Side-chain replacements in a nanobody against a Pseudomonas acyl carrier protein

The target is a putative Pseudomonas acyl carrier protein, or possibly one domain of it: MNASVAQTCIESKVIALLSGYFPTSQGKIGRCSRLVEDLNVDSVDVVEIIIMLDEAFNVDLPPYQVEAWNSVSDIIHSVAAARGA

The starting binder is a 124-residue nanobody (VHH): QVQLQESGGGLVQAGGSLRLSCAASGRTDSLIGEGWFRQAPGKEREFVAAVLSRSGRTYYADSVKGRFTISRDNAKNTVFLQMNSLKPEDTAVYYCAGNDQYGRLRRASAYDYWGKGTQVTVSS

Co-folded model of the target and the binder:
């Protein structure tokens, strides 16, 4: 799988995982969705999301790296960077 | 601080079923994940299953997928492991484990709280 396809797969998989994590009443999650403002994310959610992503992608996303997350796009970037893309 | 107590272990024939329970007490609202590990004589402790407290998301070792089901009763602060289609190679001491900080669920080092273990023996 080339790098462009790998990054598209990462984005789609991250969005799918986040969509499964949140209640369906939240509407559609996209890369521009805001974690606090749109998805009502708190500190417990952040930890569970990191665990879910680490398991799904076999990566180690340390908590300090995620402190700067504001949107789903930030999550996608962090996973892609951890995968070496 | 969290205390974990397993129950439900015993002797069962191959093909049979057994249900383990893990009752948690203390500061149980701090738990992020709970899971089961097992250790056969002369082997390292290995991951069996885990469940996350907020989402209820579950994770399983490949060797038990489709046969074991982990679940959590939040009202009772109890995690269950339903073990079906048991095989002699499932014979081990089963440990309940819990974490209140980030950690890789499949690694024993991620868990700070452990039960004393319960013996499961599957006869051929």
């Amino acid at each position: 799988m080339n790098a462009s396809v790998a990054q598209t797969c990462i984005e789609s998989k991250v969005i799918a995982l986040l969509s499964g994590y949140f209640p369906t009443s939240q509407g559609k999650i996209g890369r521009c969705s805001r974690l606090v403002e749109d998805l009502n994310v708190d500190s417990v959610d952040v930890v569970e999301i990191i665990i879910m992503l680490d398991e799904a992608f076999n990566v180690d996303l340390p908590p300090y790296q995620v402190e700067a997350w504001n949107s789903v796009s930030d999550i996608i970037h962090s996973v892609a960077a951890a995968r070496g893309a | 601080q969290v205390q974990l107590q397993e129950s439900g272990g015993g002797l069962v024939q191959a093909g049979g079923s057994l249900r383990l329970s893990c009752a948690a007490s203390g500061r149980t609202d701090s738990l992020i994940g709970e899971g089961w590990f097992r250790q056969a004589p002369g082997k390292e402790r290995e991951f069996v299953a885990a469940v996350l407290s907020r989402s209820g998301r579950t994770y399983y070792a490949d060797s038990v997928k489709g046969r074991f089901t982990i679940s959590r009763d939040n009202a009772k602060n109890t995690v269950f492991l339903q073990m079906n289609s048991l095989k002699p190679e499932d014979t081990a001491v089963y440990y309940c484990a819990g974490n209140d900080q980030y950690g890789r669920l499949r690694r024993a080092s991620a868990y700070d709280y452990w039960g004393k273990g319960t013996q499961v023996t599957v006869s051929s």

The site is largely helical, with hydrophobic target residues (Val44, Val47, Ile50, Ile51, Met52) set among acidic ones (Asp42, Asp45, Glu48, Asp54, Glu55, Asp60). The nanobody meets it mainly through CDR2 and CDR3. Numbering runs sequentially along each chain and follows no antibody scheme. All structures and binding changes here come from computation, and none has been measured. Each variant is made from, and compared with, the best design so far, called the reference.

1. With L52E/G103S, predicted binding deteriorates sharply relative to the starting design. Binder Leu52 in CDR2 lies against target Glu48 and Ile51, while Gly103 in CDR3 grazes that isoleucine. The variant cannot be placed reliably on the target, so its contacts are unknown. A carboxylate beside target Glu48 plausibly trades hydrophobic packing for repulsion, though the serine may also contribute.

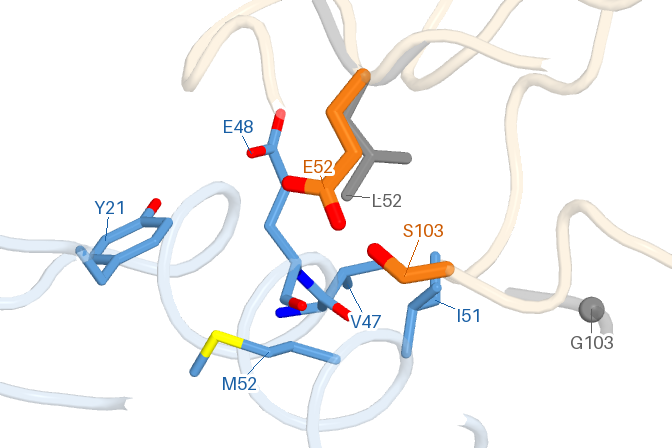
L52E/G103S overlaid on the reference pose near target Tyr21, Val47, Glu48, Ile51 and Met52, with old side chains gray, new ones orange and target residues blue. Only one of the repeated predictions is pictured each time, with dashes for its possible hydrogen bonds; the description keeps to bonds found in a majority of the models.

2. For I32F/L105F, the predicted call is reduced binding. Binder Ile32 in CDR1 rests on target Val47, and Leu105 in CDR3 covers target Ile51 while its backbone hydrogen-bonds to target Glu55. No dependable arrangement emerges with the phenylalanines. Both replacements remain hydrophobic, which suggests that size or shape matters at one or both positions.

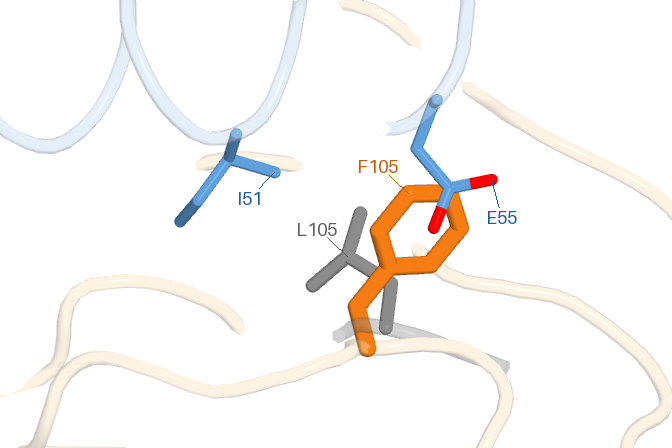
L105F overlaid on the reference pose, beside target Ile51 and Glu55.

3. According to the prediction, R54L/R104F binds far worse than the reference. Binder Arg54 in CDR2 forms salt bridges with target Asp42 and Asp45. Binder Arg104 in CDR3 does the same with target Glu55 and Asp60, and hydrogen-bonds to the target's Asn58 and Val59 backbone. The new contacts are uncertain, but neither hydrophobic side chain can supply those polar interactions, a likely reason for the loss.

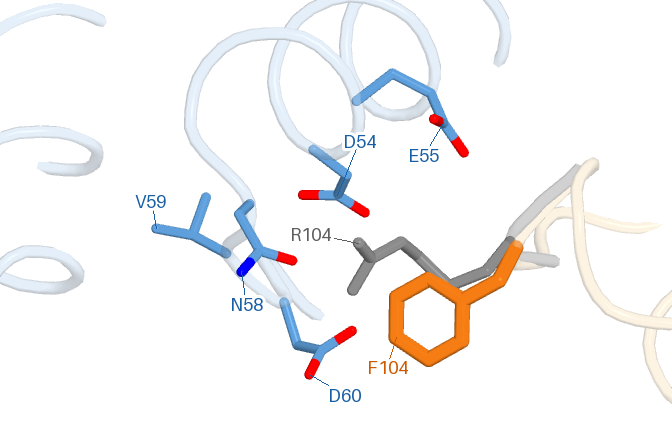
R104F superimposed on the reference pose, with target Asp54, Glu55, Asn58, Val59 and Asp60.

4. In the presence of I32V/L52F, modelled binding appears greatly diminished. Valine shortens the binder side chain that reaches target Val47, and phenylalanine puts a rigid ring where leucine fits against target Glu48 and Ile51. Lost packing or crowding could be responsible, but there is no trustworthy pose to distinguish them.

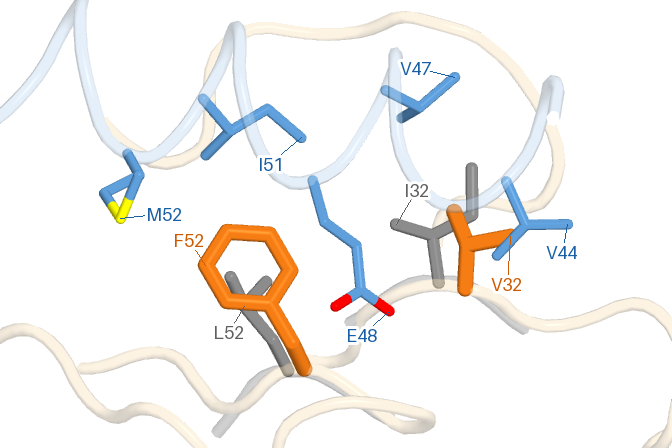
I32V/L52F with target Val44, Val47, Glu48, Ile51 and Met52.

5. Once S55H/R106L is made, the predicted interaction is severely undermined. Binder Ser55 in CDR2 sits against target Tyr21 and hydrogen-bonds to target Glu48 through both backbone and side chain. Binder Arg106 in CDR3 forms a salt bridge with target Glu55. The variant's placement is unresolved. Histidine may be too bulky for the serine's niche, although this pair cannot assign the blame.

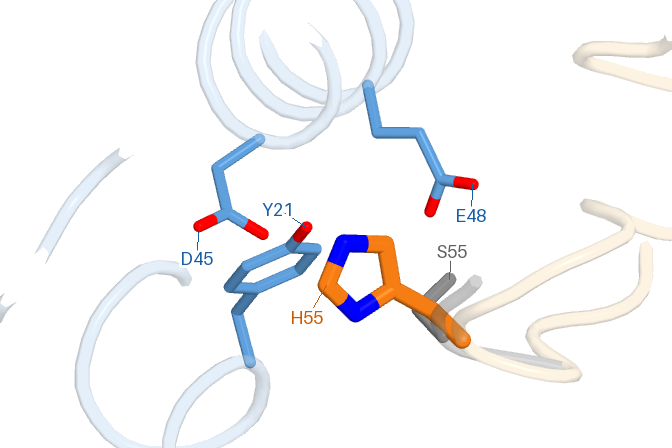
S55H laid onto the reference pose, near target Tyr21, Asp45 and Glu48.

6. Q101G/R106G is a predicted gain for binding. In CDR3, Gln101 has no steady target contact, whereas Gly101 lightly brushes target Val47 and Ile51. Binder Gly106 gives up the salt bridge to target Glu55 and only skims it, while binder Arg104 and Leu105 now pack against that glutamate. Binder Tyr102 loses its hydrogen bond to target Asp54, and Arg104 loses its bonds to the target's Val59 backbone and Asp60. With these polar losses, the contacts alone do not explain the gain; perhaps the glycines let the loop settle more comfortably. Both replacements carry forward in the new reference.

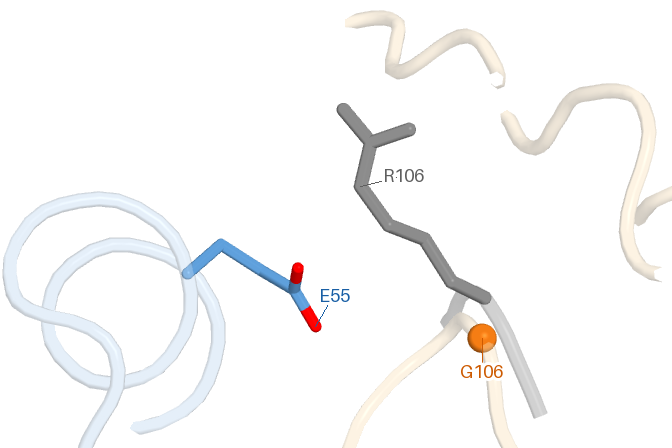
R106G beside target Glu55.

7. With Y59K/N99D, computed binding falls far below the reference. Binder Tyr59 in CDR2 leans on target Glu55, and Asn99 in CDR3 has no consistent target contact. Lysine might seem a natural partner for glutamate, yet no convincing complex results. The tyrosine's packing may matter, or the aspartate may disturb the loop or add unwelcome charge near an acidic target.

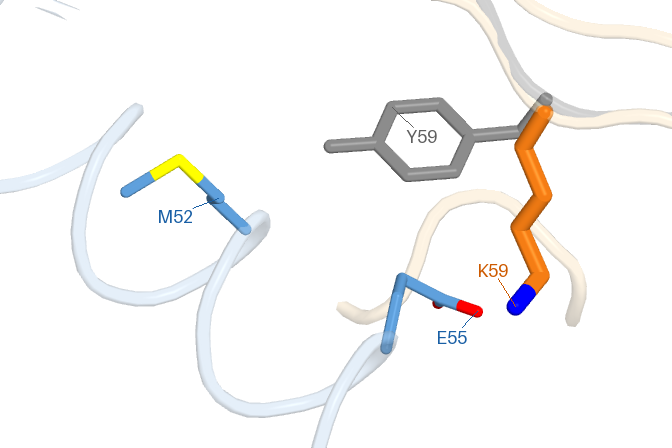
Y59K overlaid on the reference pose, with target Met52 and Glu55.

8. The prediction for L52A/R54I is much weaker binding. Alanine removes most of the binder side chain that covers target Glu48 and Ile51. Isoleucine cannot reproduce the arginine's salt bridges to target Asp42 and Asp45. The bound geometry is uncertain, but CDR2 probably loses packing and charge pairing together.

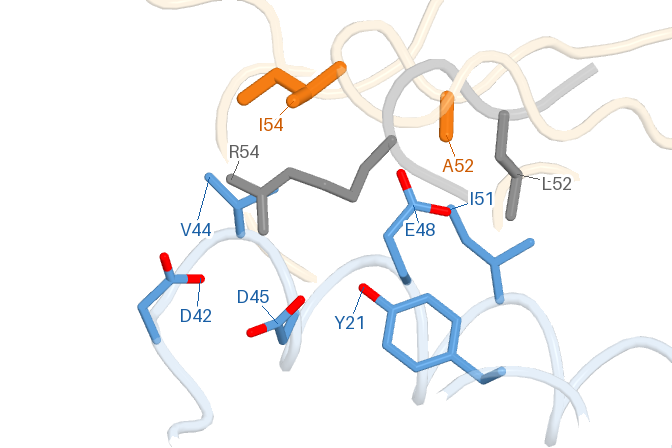
L52A/R54I among target Tyr21, Asp42, Val44, Asp45, Glu48 and Ile51.

9. The S53K/R104Y variant is predicted to bind far worse than the reference. Binder Ser53 in CDR2 makes a backbone hydrogen bond to target Glu48, and binder Arg104 pairs with target Glu55 and hydrogen-bonds to target Asn58. The variant has no reliable pose. Since net charge is unchanged, the position and shape of a charged side chain seem to matter more than the total.

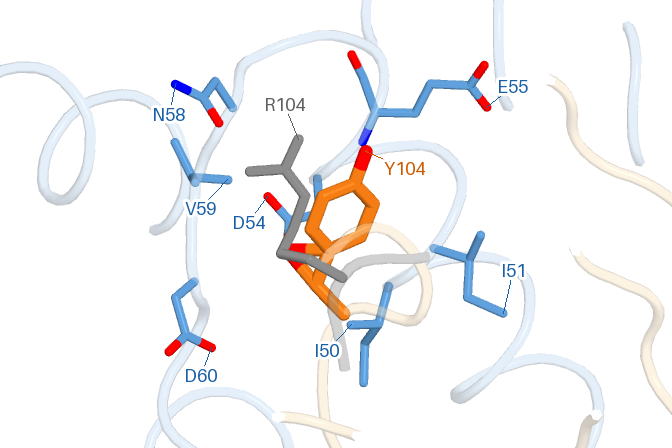
R104Y with target Ile50, Ile51, Asp54, Glu55, Asn58, Val59 and Asp60.

10. With Y59W/R104N present, predicted binding appears heavily diminished. Tryptophan enlarges the binder ring that lies against target Glu55, while asparagine, short and neutral, cannot replace the arginine's salt bridge to that residue. No new contacts can be assigned with confidence. Polarity alone may be insufficient at binder position 104, though the larger ring could also hurt.

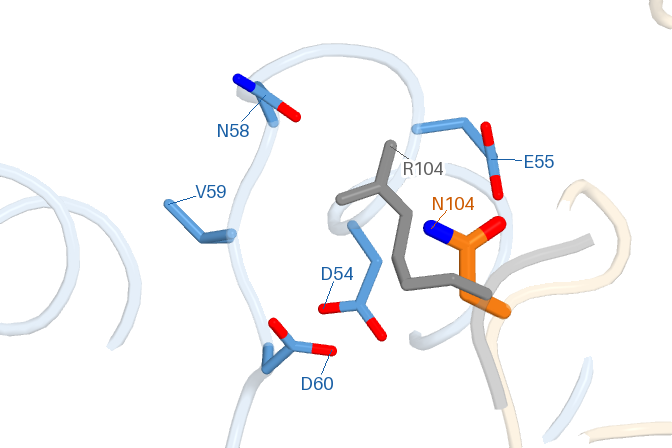
R104N superimposed on the reference pose, near target Asp54, Glu55, Asn58, Val59 and Asp60.

11. Making G101A/G103F badly undermines the modelled interaction. Both CDR3 glycines just reach target Ile51, and Gly101 also brushes target Val47. Adding hydrophobic side chains here yields no well-defined complex. The loop may need the clearance, or the backbone angles, that glycine allows at one or both positions.

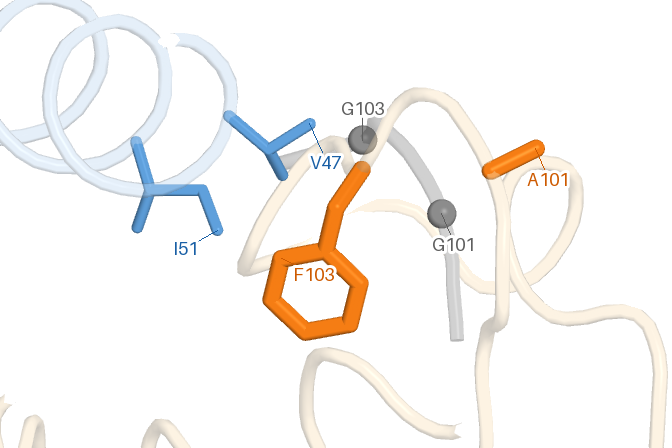
G101A/G103F beside target Val47 and Ile51.

12. S55F/L105K is a large predicted loss for binding. Phenylalanine removes the binder hydroxyl that bonds to target Glu48, and lysine brings a charge to where leucine packs against target Ile51 and Glu55. The variant's pose is unsettled. Crowding near target Tyr21 and the cost of burying a charge against isoleucine are both plausible causes.

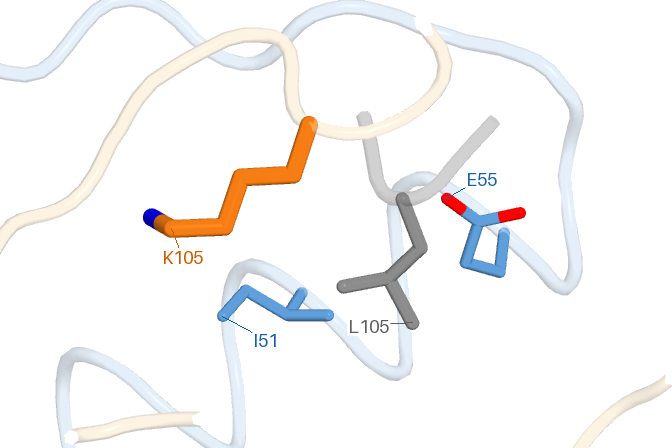
L105K laid onto the reference pose, with target Ile51 and Glu55.

13. With R57L/G106A, predicted binding improves on the reference. Leu57 in CDR2 packs against target Met52 just as the arginine does, and binder Ala106 keeps the glycine's glancing contact with target Glu55. These unchanged partners offer no direct explanation. Leucine may suit methionine better because no charged group has to shed water, or alanine may steady the loop. This variant becomes the reference.

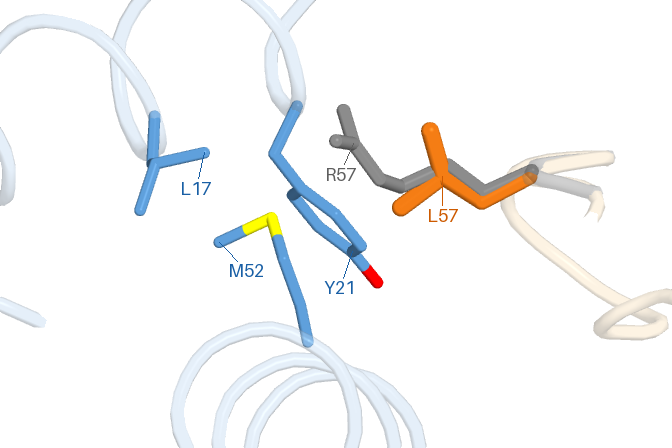
R57L near target Leu17, Tyr21 and Met52.

14. For R54Y/R104L, the computed call is a steep reduction in binding. Binder Arg54 can no longer offer its charge to target Asp42 and Asp45, nor Arg104 to target Glu55, and the variant cannot be positioned with confidence. Tyrosine and leucine could still provide packing surface, so the result again suggests a need for arginine's charge and reach at one or both sites.

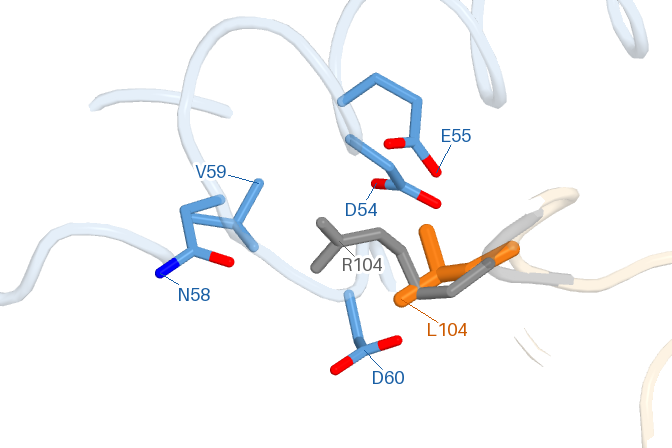
R104L overlaid on the reference pose, among target Asp54, Glu55, Asn58, Val59 and Asp60.

15. According to the prediction, I32V/L57Y binds far worse than the reference. Binder Val32 still meets target Val47, and binder Tyr57 still meets target Met52. Elsewhere, binder Leu52 gains contact with that methionine and Arg104 regains its salt bridge to target Asp60, but binder Arg104 and Leu105 stop packing against target Glu55. These shifts do not clearly account for so large a drop. A poorer hydrophobic fit is possible, and I32V appears in variant 4 as well, though never alone.

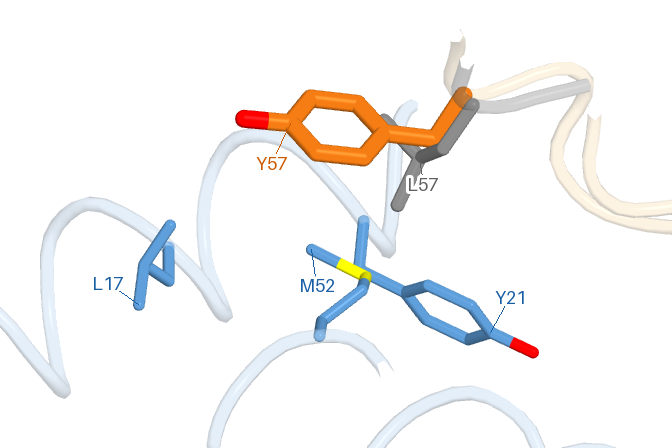
L57Y near target Leu17, Tyr21 and Met52.

16. In the presence of G33S/Y102L, predicted binding appears enhanced. Position 33 in CDR1 has no steady target contact before or after. In the reference, Tyr102 of CDR3 lies against target Val47, Ile50 and Pro63, and leucine keeps the valine and isoleucine contacts. Binder Arg104 stops packing against target Asn58, and binder Arg107 loses a salt bridge to target Asp60. No added contact explains the gain: leucine may fit the aliphatic patch better, or serine may help indirectly. Both replacements are kept.

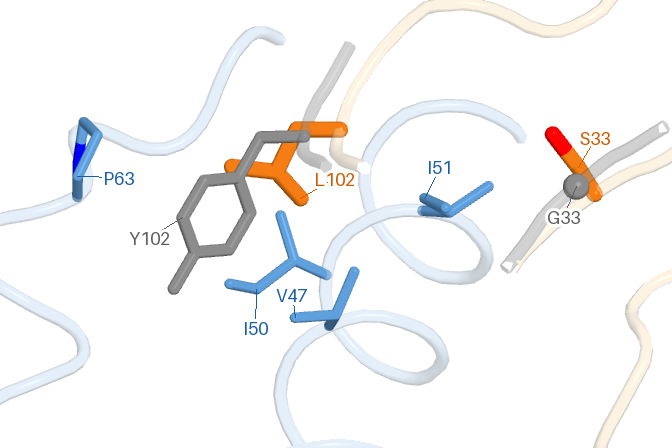
G33S/Y102L with target Val47, Ile50, Ile51 and Pro63.

The best design overall is variant 16, which carries G33S/R57L/Q101G/Y102L/R106A relative to the start. It has a confidently modelled interface and is predicted to bind far better than the starting nanobody.

Its sequence is: QVQLQESGGGLVQAGGSLRLSCAASGRTDSLISEGWFRQAPGKEREFVAAVLSRSGLTYYADSVKGRFTISRDNAKNTVFLQMNSLKPEDTAVYYCAGNDGLGRLARASAYDYWGKGTQVTVSS

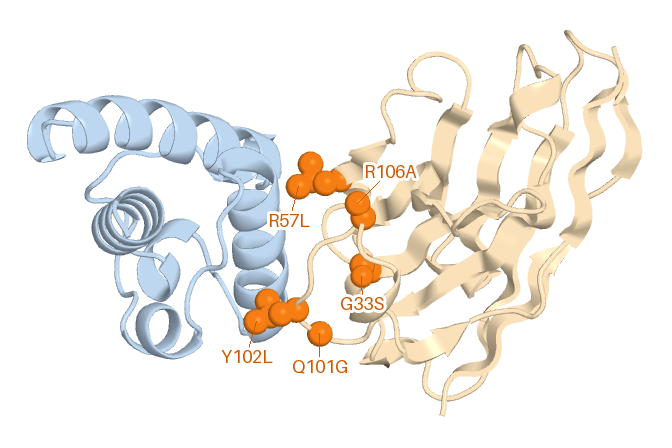
The whole final complex, with the target pale blue, the binder pale orange and the side chains that differ from the start as orange spheres.

The predictions favor a binder that covers this target's hydrophobic helical surface with aliphatic side chains and meets the flanking acids with arginines. Binder Arg54 pairs with target Asp42 and Asp45, and binder Arg104 with target Glu55. The binder's Ile32 and leucines 52, 57, 102 and 105 together cover target Val47, Ile50, Ile51 and Met52. Small serines at binder positions 53 and 55 hydrogen-bond to target Glu48, and binder Tyr59 rests against target Glu55. In CDR3, glycines at 101 and 103 and a small residue at 106 are favored.

The predictions argue against replacing binder Arg54 or Arg104, putting charges at 52 or 105, or adding rings at 32, 52, 55, 57, 103 or 105. Positive charge is not needed everywhere, since the arginines at 57 and 106 both leave in improved variants. Every replacement here comes paired with another, so these preferences are inferences from combinations.